The target is a DUF3127 domain-containing protein from Prevotellaceae.

Target sequence: MREYKVFKLLALRQGTSERTGQEWKSREVVLESTDEVMYPDLIVATLRGDWAENPDFKEGDIVEAGLSFFAHEKDGRWYNNVRIIKIDKR

Starting antibody Fv, numbered sequentially along each chain: VH: QVQLVQSGAEVKKPGASVKVSCKAFGYTFTSYRMHWVRQAPGQGLEWVGWIMIGIGRIRYAQKFQGRVTMTRDTSISTAYMELSRLRSDDTAVYYCARGDLGLGHGLDSWGQGTMVTVSS VL: DIQMTQSPSSVSASVGDRVTIACQASQYVKTYVNWYQQRPGKAPQLLIYKASNLHSGVPSRFSGSGSGTDFTLTINSLQPEDFATYYCQQDLRSPSTFGGGTKLEIK

The two are predicted to dock like this:
């Protein structure tokens, strides 16, 4: 778990999986590190499920978040993905 | 040529606010940070904060947090710094300075400075 | 905050001299130290970035070195236009901080 500042909450995306028939909800969150560096990094992380629809935090809040990092390959190109697995407003 | 042109000198009373402008010429305004640095008379340089012009992201020195606001208007290539609840030790020349988005490239172009005098 | 300590605070030198200005950080700053020249009544101008990189248009008589906590600016063969105040700056840690300055005067 690390501390972040919520820089942006992007638009909610939702739909129904053709493969499973299950409803899905996702929202990208732009997180900023809160360490004392001059030029802190930004990362885009995905919030899923009910949290994506109704987050209990907003832009500008300080949160603690656990992130999952994974990559997938498509047509010889590799893409990074970051998912929020736990997030709490401080 | 890269040029930063600042608004004119200001005289303010304690408790007032001041808003300094910095108009950019000769480069893609939205591709850089704008820093603000001040210099009290006869003193050294003090970093106030930066704004990443393209996306509006800000960072302020902690001592100014709550009193400083940095904004920009990209339609006129102008950055602003507003300092509120002024006190006499805010008397300084305020500079805008361009910074690259990458690490460790320094402040490569400076405005001419704006003298802000706070006196009762 | 990281304190940047410059020495000397002033130096008198003649045209053609070599001058070395030191800057010490109170904490490790890798190579993220920049150097600026400020002539009286003017805005600072960037000389050196990231400890040793010469900014575009700056004469080659200026050079920088250092890593960690100890940094130097060297001016070889001083010219009349080099008489100014010089500042170091660390920009690794927020807030960015400047040294107290070194005034270079004509002897």
């Amino acid at each position: 778990m690390r501390e972040y500042k919520v820089f942006k909450l992007l638009a909610l995306r939702q739909g129904t999986s053709e493969r499973t028939g299950q409803e899905w909800k996702s929202r990208e969150v732009v997180l900023e590190s809160t360490d004392e560096v001059m030029y802190p990094d930004l990362i885009v992380a995905t919030l899923r499920g009910d949290w994506a629809e109704n987050p209990d935090f907003k832009e500008g809040d300080i949160v603690e978040a656990g992130l999952s990092f994974f990559a997938h390959e498509k047509d010889g190109r590799w893409y990074n993905n970051v998912r929020i697995i736990k997030i709490d407003k401080r | 040529q890269v040029q930063l042109v600042q608004s004119g000198a200001e005289v303010k009373k304690p408790g007032a606010s001041v808003k300094v402008s910095c108009k950019a010429f000769g480069y893609t305004f939205t591709s850089y940070r704008m820093h603000w640095v001040r210099q009290a008379p006869g003193q050294g340089l003090e970093w106030v904060g930066w704004i990443m012009i393209g996306i509006g992201r800000i960072r302020y020195a902690q001592k100014f947090q709550g009193r400083v606001t940095m904004t920009r208007d990209t339609s006129i290539s102008t950055a602003y710094m507003e300092l509120s609840r002024l006190r006499s030790d805010d008397t300084a020349v305020y500079y805008c300075a361009r910074g690259d988005l990458g690490l460790g490239h320094g402040l490569d172009s400076w405005g001419q400075g704006t003298m802000v005098t706070v006196s009762s | 905050d990281i304190q940047m300590t410059q020495s000397p605070s002033s130096v008198s030198a003649s045209v053609g001299d070599r001058v070395t200005i030191a800057c010490q950080a109170s904490q490790y700053v890798k190579t993220y130290v920049n150097w600026y020249q400020q002539r009286p009544g003017k805005a600072p101008q960037l000389l050196i970035y990231k400890a040793s990189n010469l900014h575009s248009g700056v004469p080659s008589r200026f050079s920088g070195s250092g890593s960690g906590t100890d940094f130097t600016l060297t001016i070889n063969s001083l010219q009349p236009e080099d008489f100014a105040t010089y500042y170091c700056q660390q920009d690794l840690r927020s807030p960015s901080t400047f040294g107290g300055g070194t005034k270079l005067e004509i002897k």

Every structure and outcome here comes from computer prediction, not from laboratory measurement.

The first trial makes the swaps VH M52N and VH R59K, and with them the antibody is predicted to bind more strongly. Both sit in CDR-H2. Position 52 has no steady target contact with either side chain. At 59, arginine hydrogen-bonds to the backbone of target V37 and rests on P40, while lysine gives up that bond and lies against target M38 and P40. The contacts do not reveal which swap helps. Both are carried forward in the working design.

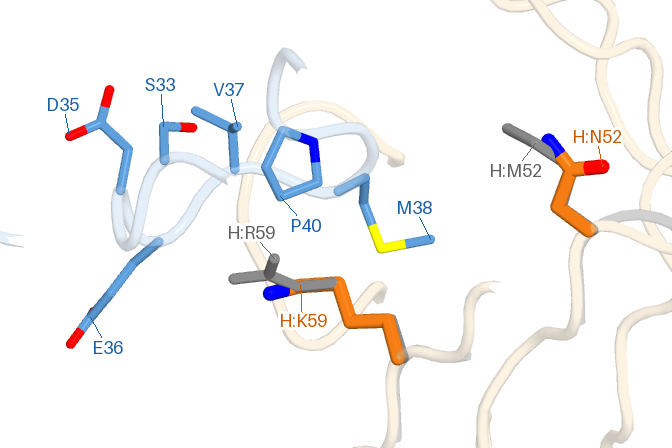
VH R59K and M52N are shown with target V37, M38 and P40, with old side chains in gray, new ones in orange and target residues in blue. Only one of the repeated predictions is pictured each time, with dashes for its possible hydrogen bonds; the text counts only contacts that most of the models share.

The VL L92M variant is expected to bind about as strongly as the working design. This CDR-L3 residue hydrogen-bonds to target M38, backbone to backbone, before and after the swap. Such a bond needs no particular side chain, which may explain the tolerance. Leucine stays.

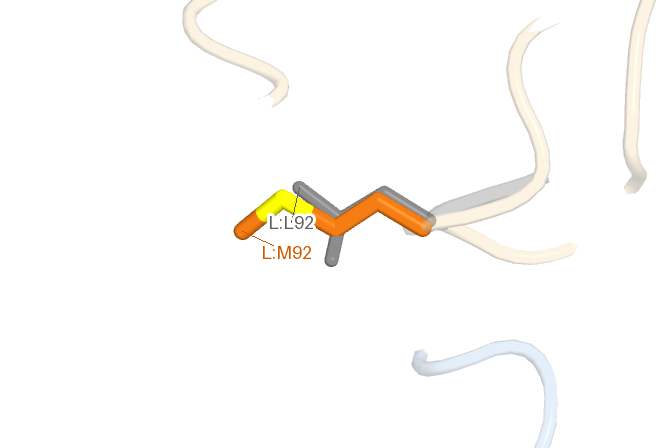
VL L92M is shown with no target residue near enough to draw.

For VL D91V, also in CDR-L3, predicted binding is essentially unchanged. Aspartate only grazes target M38 and Y39, and so does valine. Trading a charge for a small hydrophobic group seems to matter little with so slight a contact, and the swap is not kept.

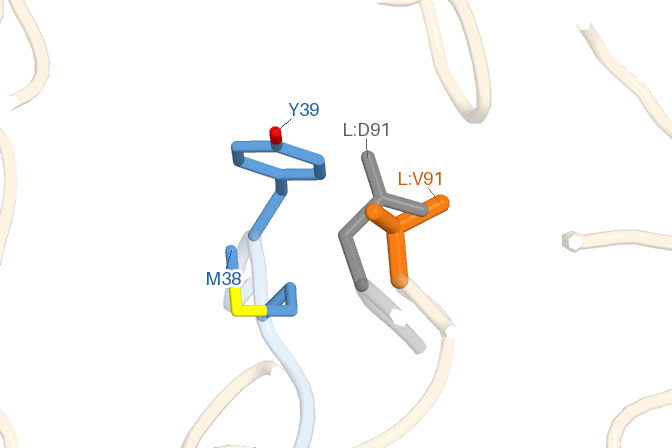
VL D91V is shown beside target M38 and Y39.

If the working design takes VH H35I and VH R57K, it is expected to bind far less strongly. VH H35, in CDR-H1, sits against target Y39. VH R57, in CDR-H2, lies across target F7, E32, P40 and L42, forming a salt bridge with E32 and a hydrogen bond to the P40 backbone. The variant cannot be placed reliably on the target, so its contacts are unknown. Losing the histidine ring or arginine's broad, flat tip could each be costly. Both swaps are dropped.

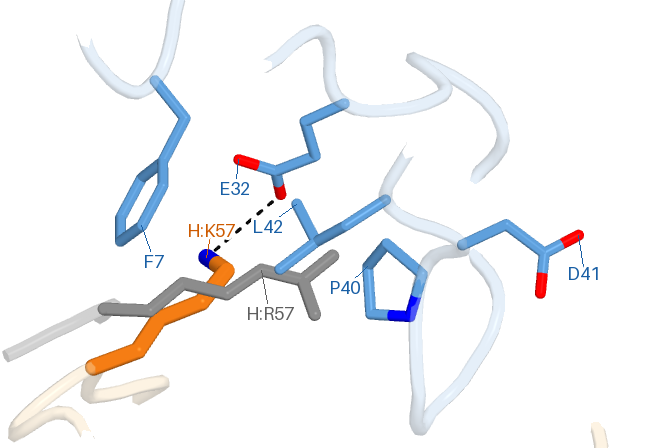
VH R57K is shown with target F7, E32, P40 and L42.

The variant with VH K59R and VL S94L is predicted to bind about as well as the working design. The restored arginine keeps the contact with target P40, leaves M38 and hydrogen-bonds to the backbone of D35. In CDR-L3, leucine at 94 preserves the backbone bond to target E36 and leans on E36 and V37, where serine leaned on M38. These exchanges bring no evident net gain, and neither swap is retained.

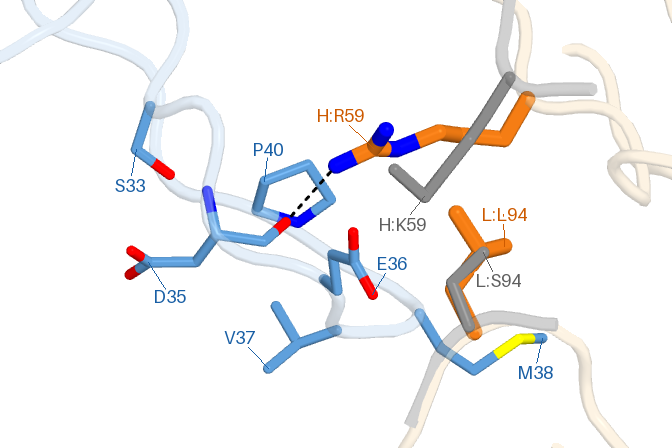
VH K59R and VL S94L are shown with target D35 through M38 and P40.

With VH R33Q and VL S94G, predicted binding deteriorates. VH R33, in CDR-H1, lies against target Y39, while VL S94 bonds to the target E36 backbone and touches M38. No dependable bound arrangement emerges for the variant. Glutamine lacks the positive charge that can favor an aromatic neighbor, and glycine may loosen CDR-L3, but either explanation is an inference. The working design stands.

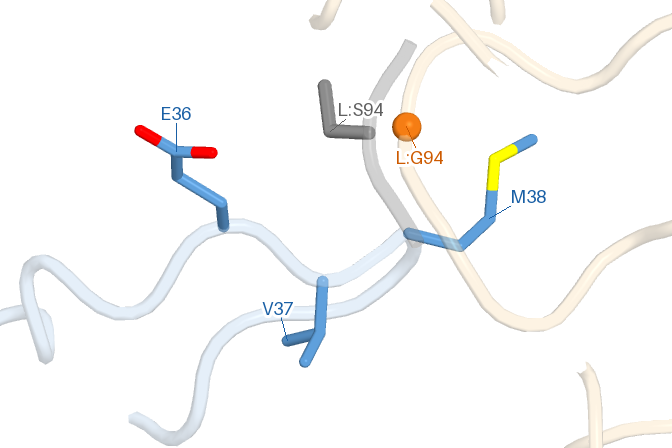
VL S94G is shown near target E36, V37 and M38.

If VL L92I and VL R93H are made together, the antibody is predicted to bind more strongly. Locally, little changes: position 92 keeps its backbone bond to target M38, and position 93 still only brushes target E36, V37 and M38. Elsewhere, VL D91 now presses against target Y39 and hydrogen-bonds to it, and VH K59 gains a bond to the target V37 backbone, although VH W50 no longer packs against M38. The pair may work indirectly by adjusting how CDR-L3 sits. Neither swap can take sole credit, and both join the working design.

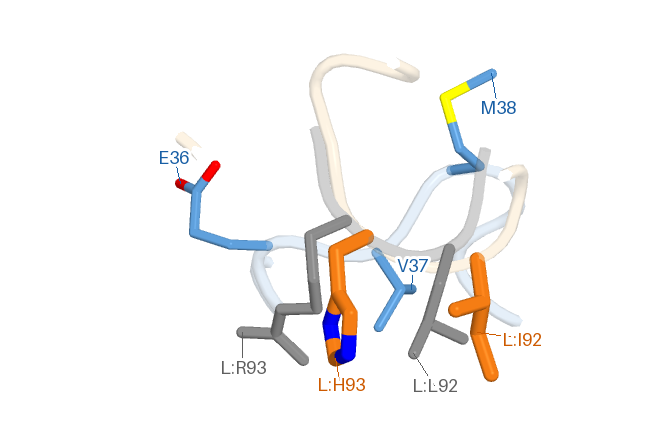
VL R93H and L92I are shown with target E36, V37 and M38.

The variant with VH W50V and VH K59W is expected to bind much less strongly. In CDR-H2, W50 hydrogen-bonds to the backbone of target M38 and rests on Y39, while VH K59 bonds to the target V37 backbone and touches M38 and P40. The variant's placement is too uncertain to assign contacts. Valine supplies neither tryptophan's broad ring nor its side-chain hydrogen-bond donor, and a bulky ring at 59 may crowd the target loop. Neither swap is kept.

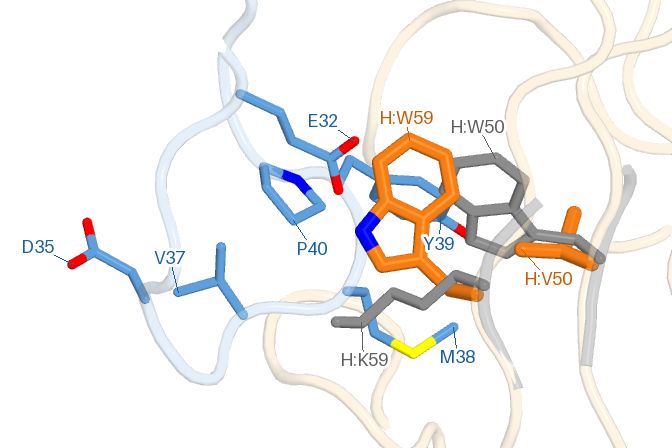
VH K59W and W50V are overlaid on the earlier design's pose, beside target V37, M38, Y39 and P40.

For VH R57Q, predicted binding improves on the working design. Glutamine keeps arginine's packing against the target strand residues F7, E32 and L42. A hydrogen bond replaces the salt bridge to E32, and the bond to the P40 backbone disappears. VH W50 regains its packing against target M38, while VH K59 loses its hold on V37 and M38 and VL D91 loses its bond to Y39. With these losses, the contacts alone do not explain the gain, though a shorter, neutral side chain may fit the strands more comfortably. The swap is carried forward.

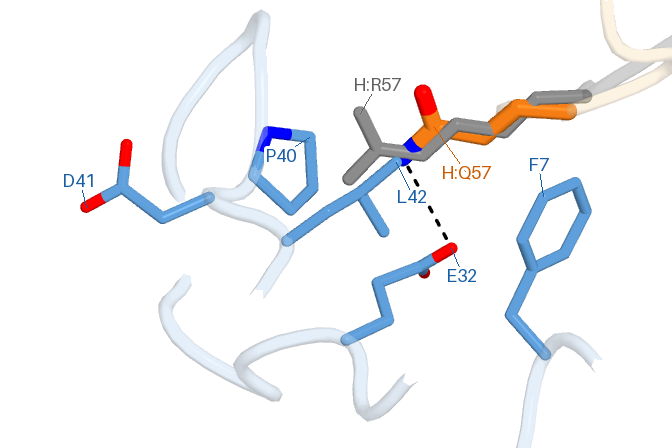
VH R57Q is shown with target F7, E32, P40 and L42.

If the working design takes VL S94K and VL S96V, it is expected to bind far more weakly. Lysine at 94 touches target M38 as well as V37, but the backbone bond to E36 is gone. Valine at 96, also in CDR-L3, meets target M38 as serine did. The larger side chains may push the two backbones out of alignment, though the cost cannot be assigned to either alone. Both serines stay.

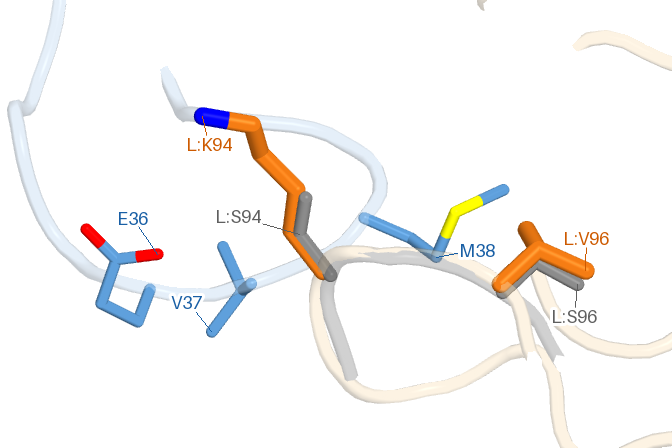
VL S94K and S96V are shown with target E36, V37 and M38.

The variant with VH R33Y and VL D91K is predicted to bind less strongly. Tyrosine at VH 33 lies against target Y39 as arginine did, and lysine at VL 91 now presses on that ring, which aspartate only skimmed. No lost contact accounts for the decline. Y39 may prefer arginine as a neighbor, or lysine's charge may be costly to bury. The pair is set aside.

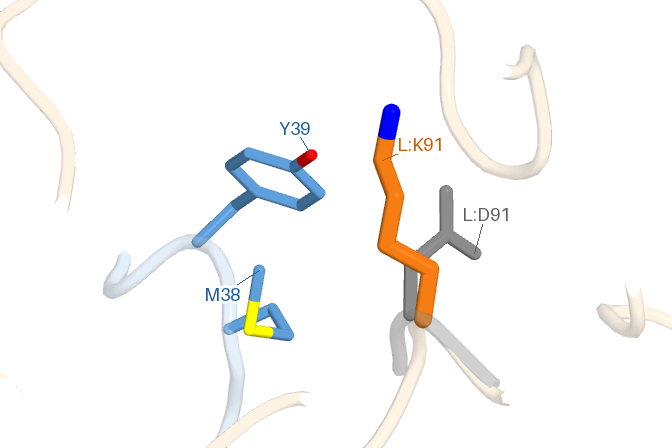
VL D91K is shown beside target M38 and Y39.

With VH I55Y and VL D91F, modelled binding weakens. In CDR-H2, I55 rests on target F7, and tyrosine extends that contact to L42. Phenylalanine at VL 91 hardly reaches target M38 and Y39, much like aspartate. The contacts leave the result unexplained, although either ring could be awkward to accommodate. The working design is unchanged.

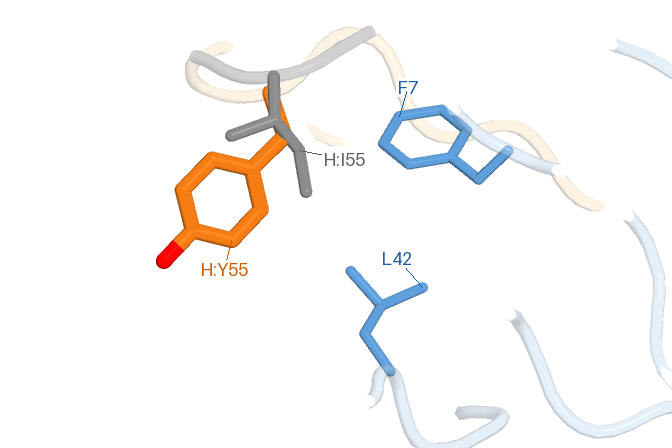
VH I55Y is shown with target F7 and L42.

If VH Q57Y and VL I92L are introduced, the antibody is predicted to bind much less strongly. Tyrosine reproduces glutamine's contacts with target F7, E32 and L42, including the hydrogen bond, and leucine keeps the backbone bond to target M38. VH K59 picks up contact with M38, but VH I55 loses its packing against target F7. The large ring at 57 may displace I55, though undoing the earlier swap at VL 92 could also contribute. Both are dropped.

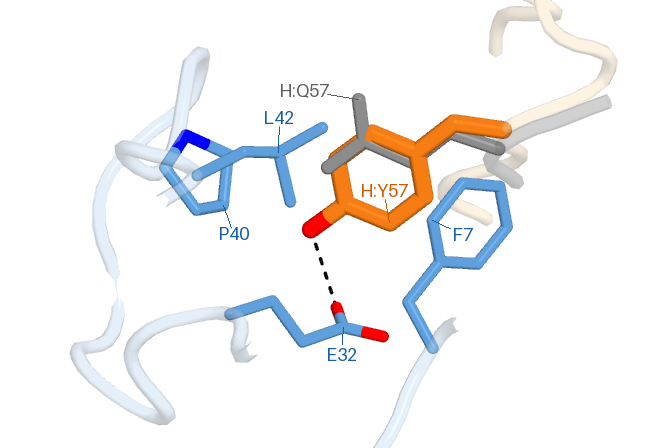
VH Q57Y is shown with target F7, E32, P40 and L42.

The variant with VL I92F and VL H93I is expected to bind about as strongly as the working design. The backbone bond from 92 to target M38 survives again, and 93 remains at the fringe of the interface. VH K59 gains contact with target M38 as VL S94 loses its packing against V37. Neither swapped side chain packs firmly on the target, which may be why such different shapes are accepted. VL I92 and H93 stay.

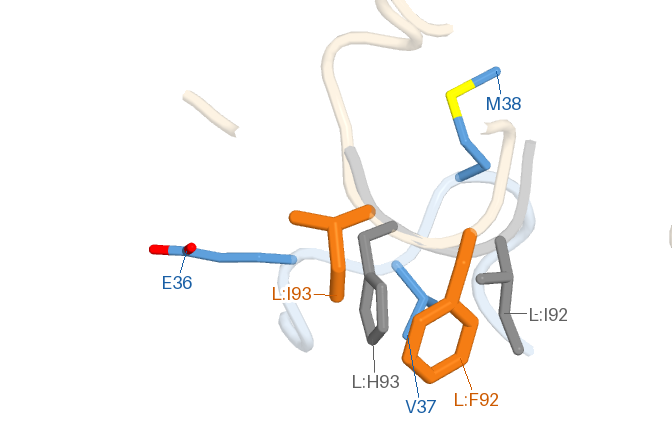
VL H93I and I92F are shown with target E36, V37 and M38.

For VH I55L with VL S94R, predicted binding deteriorates sharply. Isoleucine at VH 55 sits against target F7, whereas leucine only skims F7, K8 and L42. Arginine at VL 94 keeps the backbone bond to target E36, shifts its packing from V37 to E36 and M38, and adds a bond to the V37 backbone. VH K59 also gains a salt bridge with target E32. The weakened F7 contact, or strain from fitting arginine, may outweigh these polar gains. Neither swap is retained.

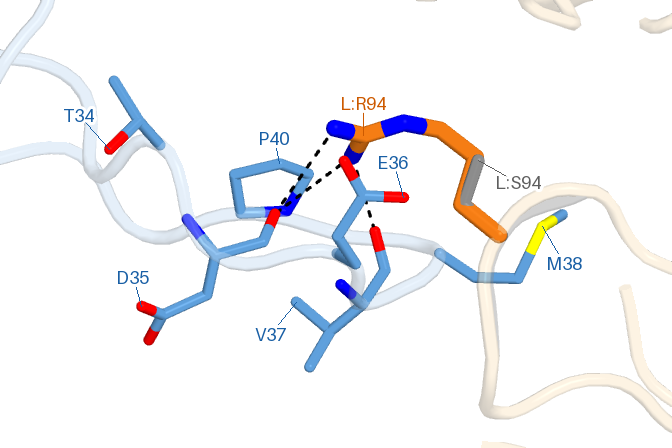
VL S94R is shown with target E36, V37, M38 and neighboring residues.

If the working design takes VH L103W, it is expected to bind about as strongly as before. Leucine at this CDR-H3 position touches target Y39, and tryptophan spreads across V37 and M38 as well. The wider contact brings no clear benefit, suggesting that leucine already supplies what is useful here. Leucine is kept.

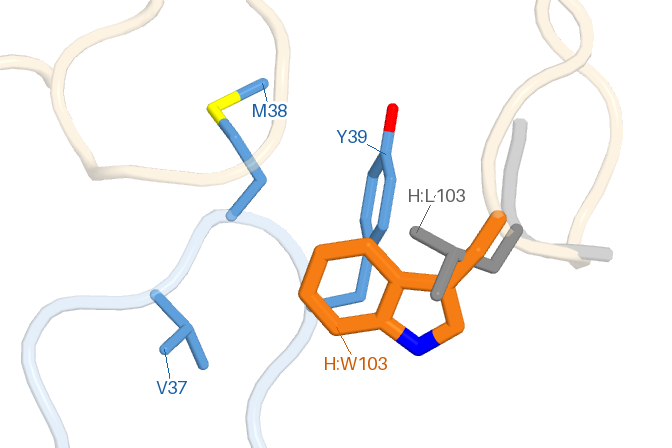
VH L103W is shown with target V37, M38 and Y39.

The best design overall carries VH M52N, R57Q and R59K with VL L92I and R93H. It is predicted to bind far more strongly than the starting antibody, and its interface is modelled with moderate confidence.

Final sequence: VH: QVQLVQSGAEVKKPGASVKVSCKAFGYTFTSYRMHWVRQAPGQGLEWVGWINIGIGQIKYAQKFQGRVTMTRDTSISTAYMELSRLRSDDTAVYYCARGDLGLGHGLDSWGQGTMVTVSS VL: DIQMTQSPSSVSASVGDRVTIACQASQYVKTYVNWYQQRPGKAPQLLIYKASNLHSGVPSRFSGSGSGTDFTLTINSLQPEDFATYYCQQDIHSPSTFGGGTKLEIK

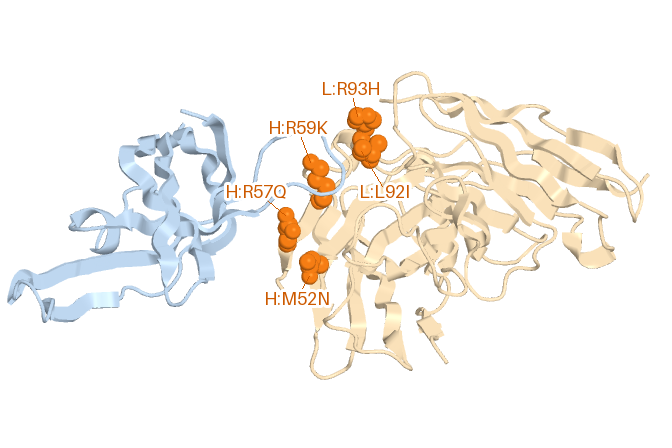
The whole final complex is shown with the target in pale blue, the binder in pale orange and side chains that differ from the start as orange spheres.

The predictions favor a binder that holds the target loop from E36 to P40 by both its backbone and its side chains. VL I92 and S94 bond through their own backbones to those of target M38 and E36, and VH W50 also bonds to the M38 backbone while covering M38, Y39 and P40. VH framework residue W47 and VL S96 flank target M38, VH R33, H35 and L103 surround target Y39, and VH K59 rests on target P40. The favored arrangement keeps tryptophan at VH 50, arginine and histidine at VH 33 and 35, lysine or arginine at VH 59, a hydrophobic residue at VH 103 and a small serine at VL 96. VL 92 accepts several hydrophobic shapes.

On the neighboring target strands, the predictions favor isoleucine at VH 55 against F7 and a neutral, hydrogen-bonding glutamine at VH 57 against F7, E32 and L42. That glutamine is the only swap to improve predicted binding when tried alone.

The changes to avoid are aromatic rings at VH 55, 57 or 59, lysine at VH 57, leucine at VH 55, glycine or a positive charge at VL 94, valine at VL 96, lysine or phenylalanine at VL 91, and the loss of VH R33, H35 or W50. Each of these warnings comes from paired swaps, so individual blame is uncertain. Added contacts alone do not reliably improve predicted binding, and the predictions favor side chains that fit while preserving the backbone bonds and the packing against target F7.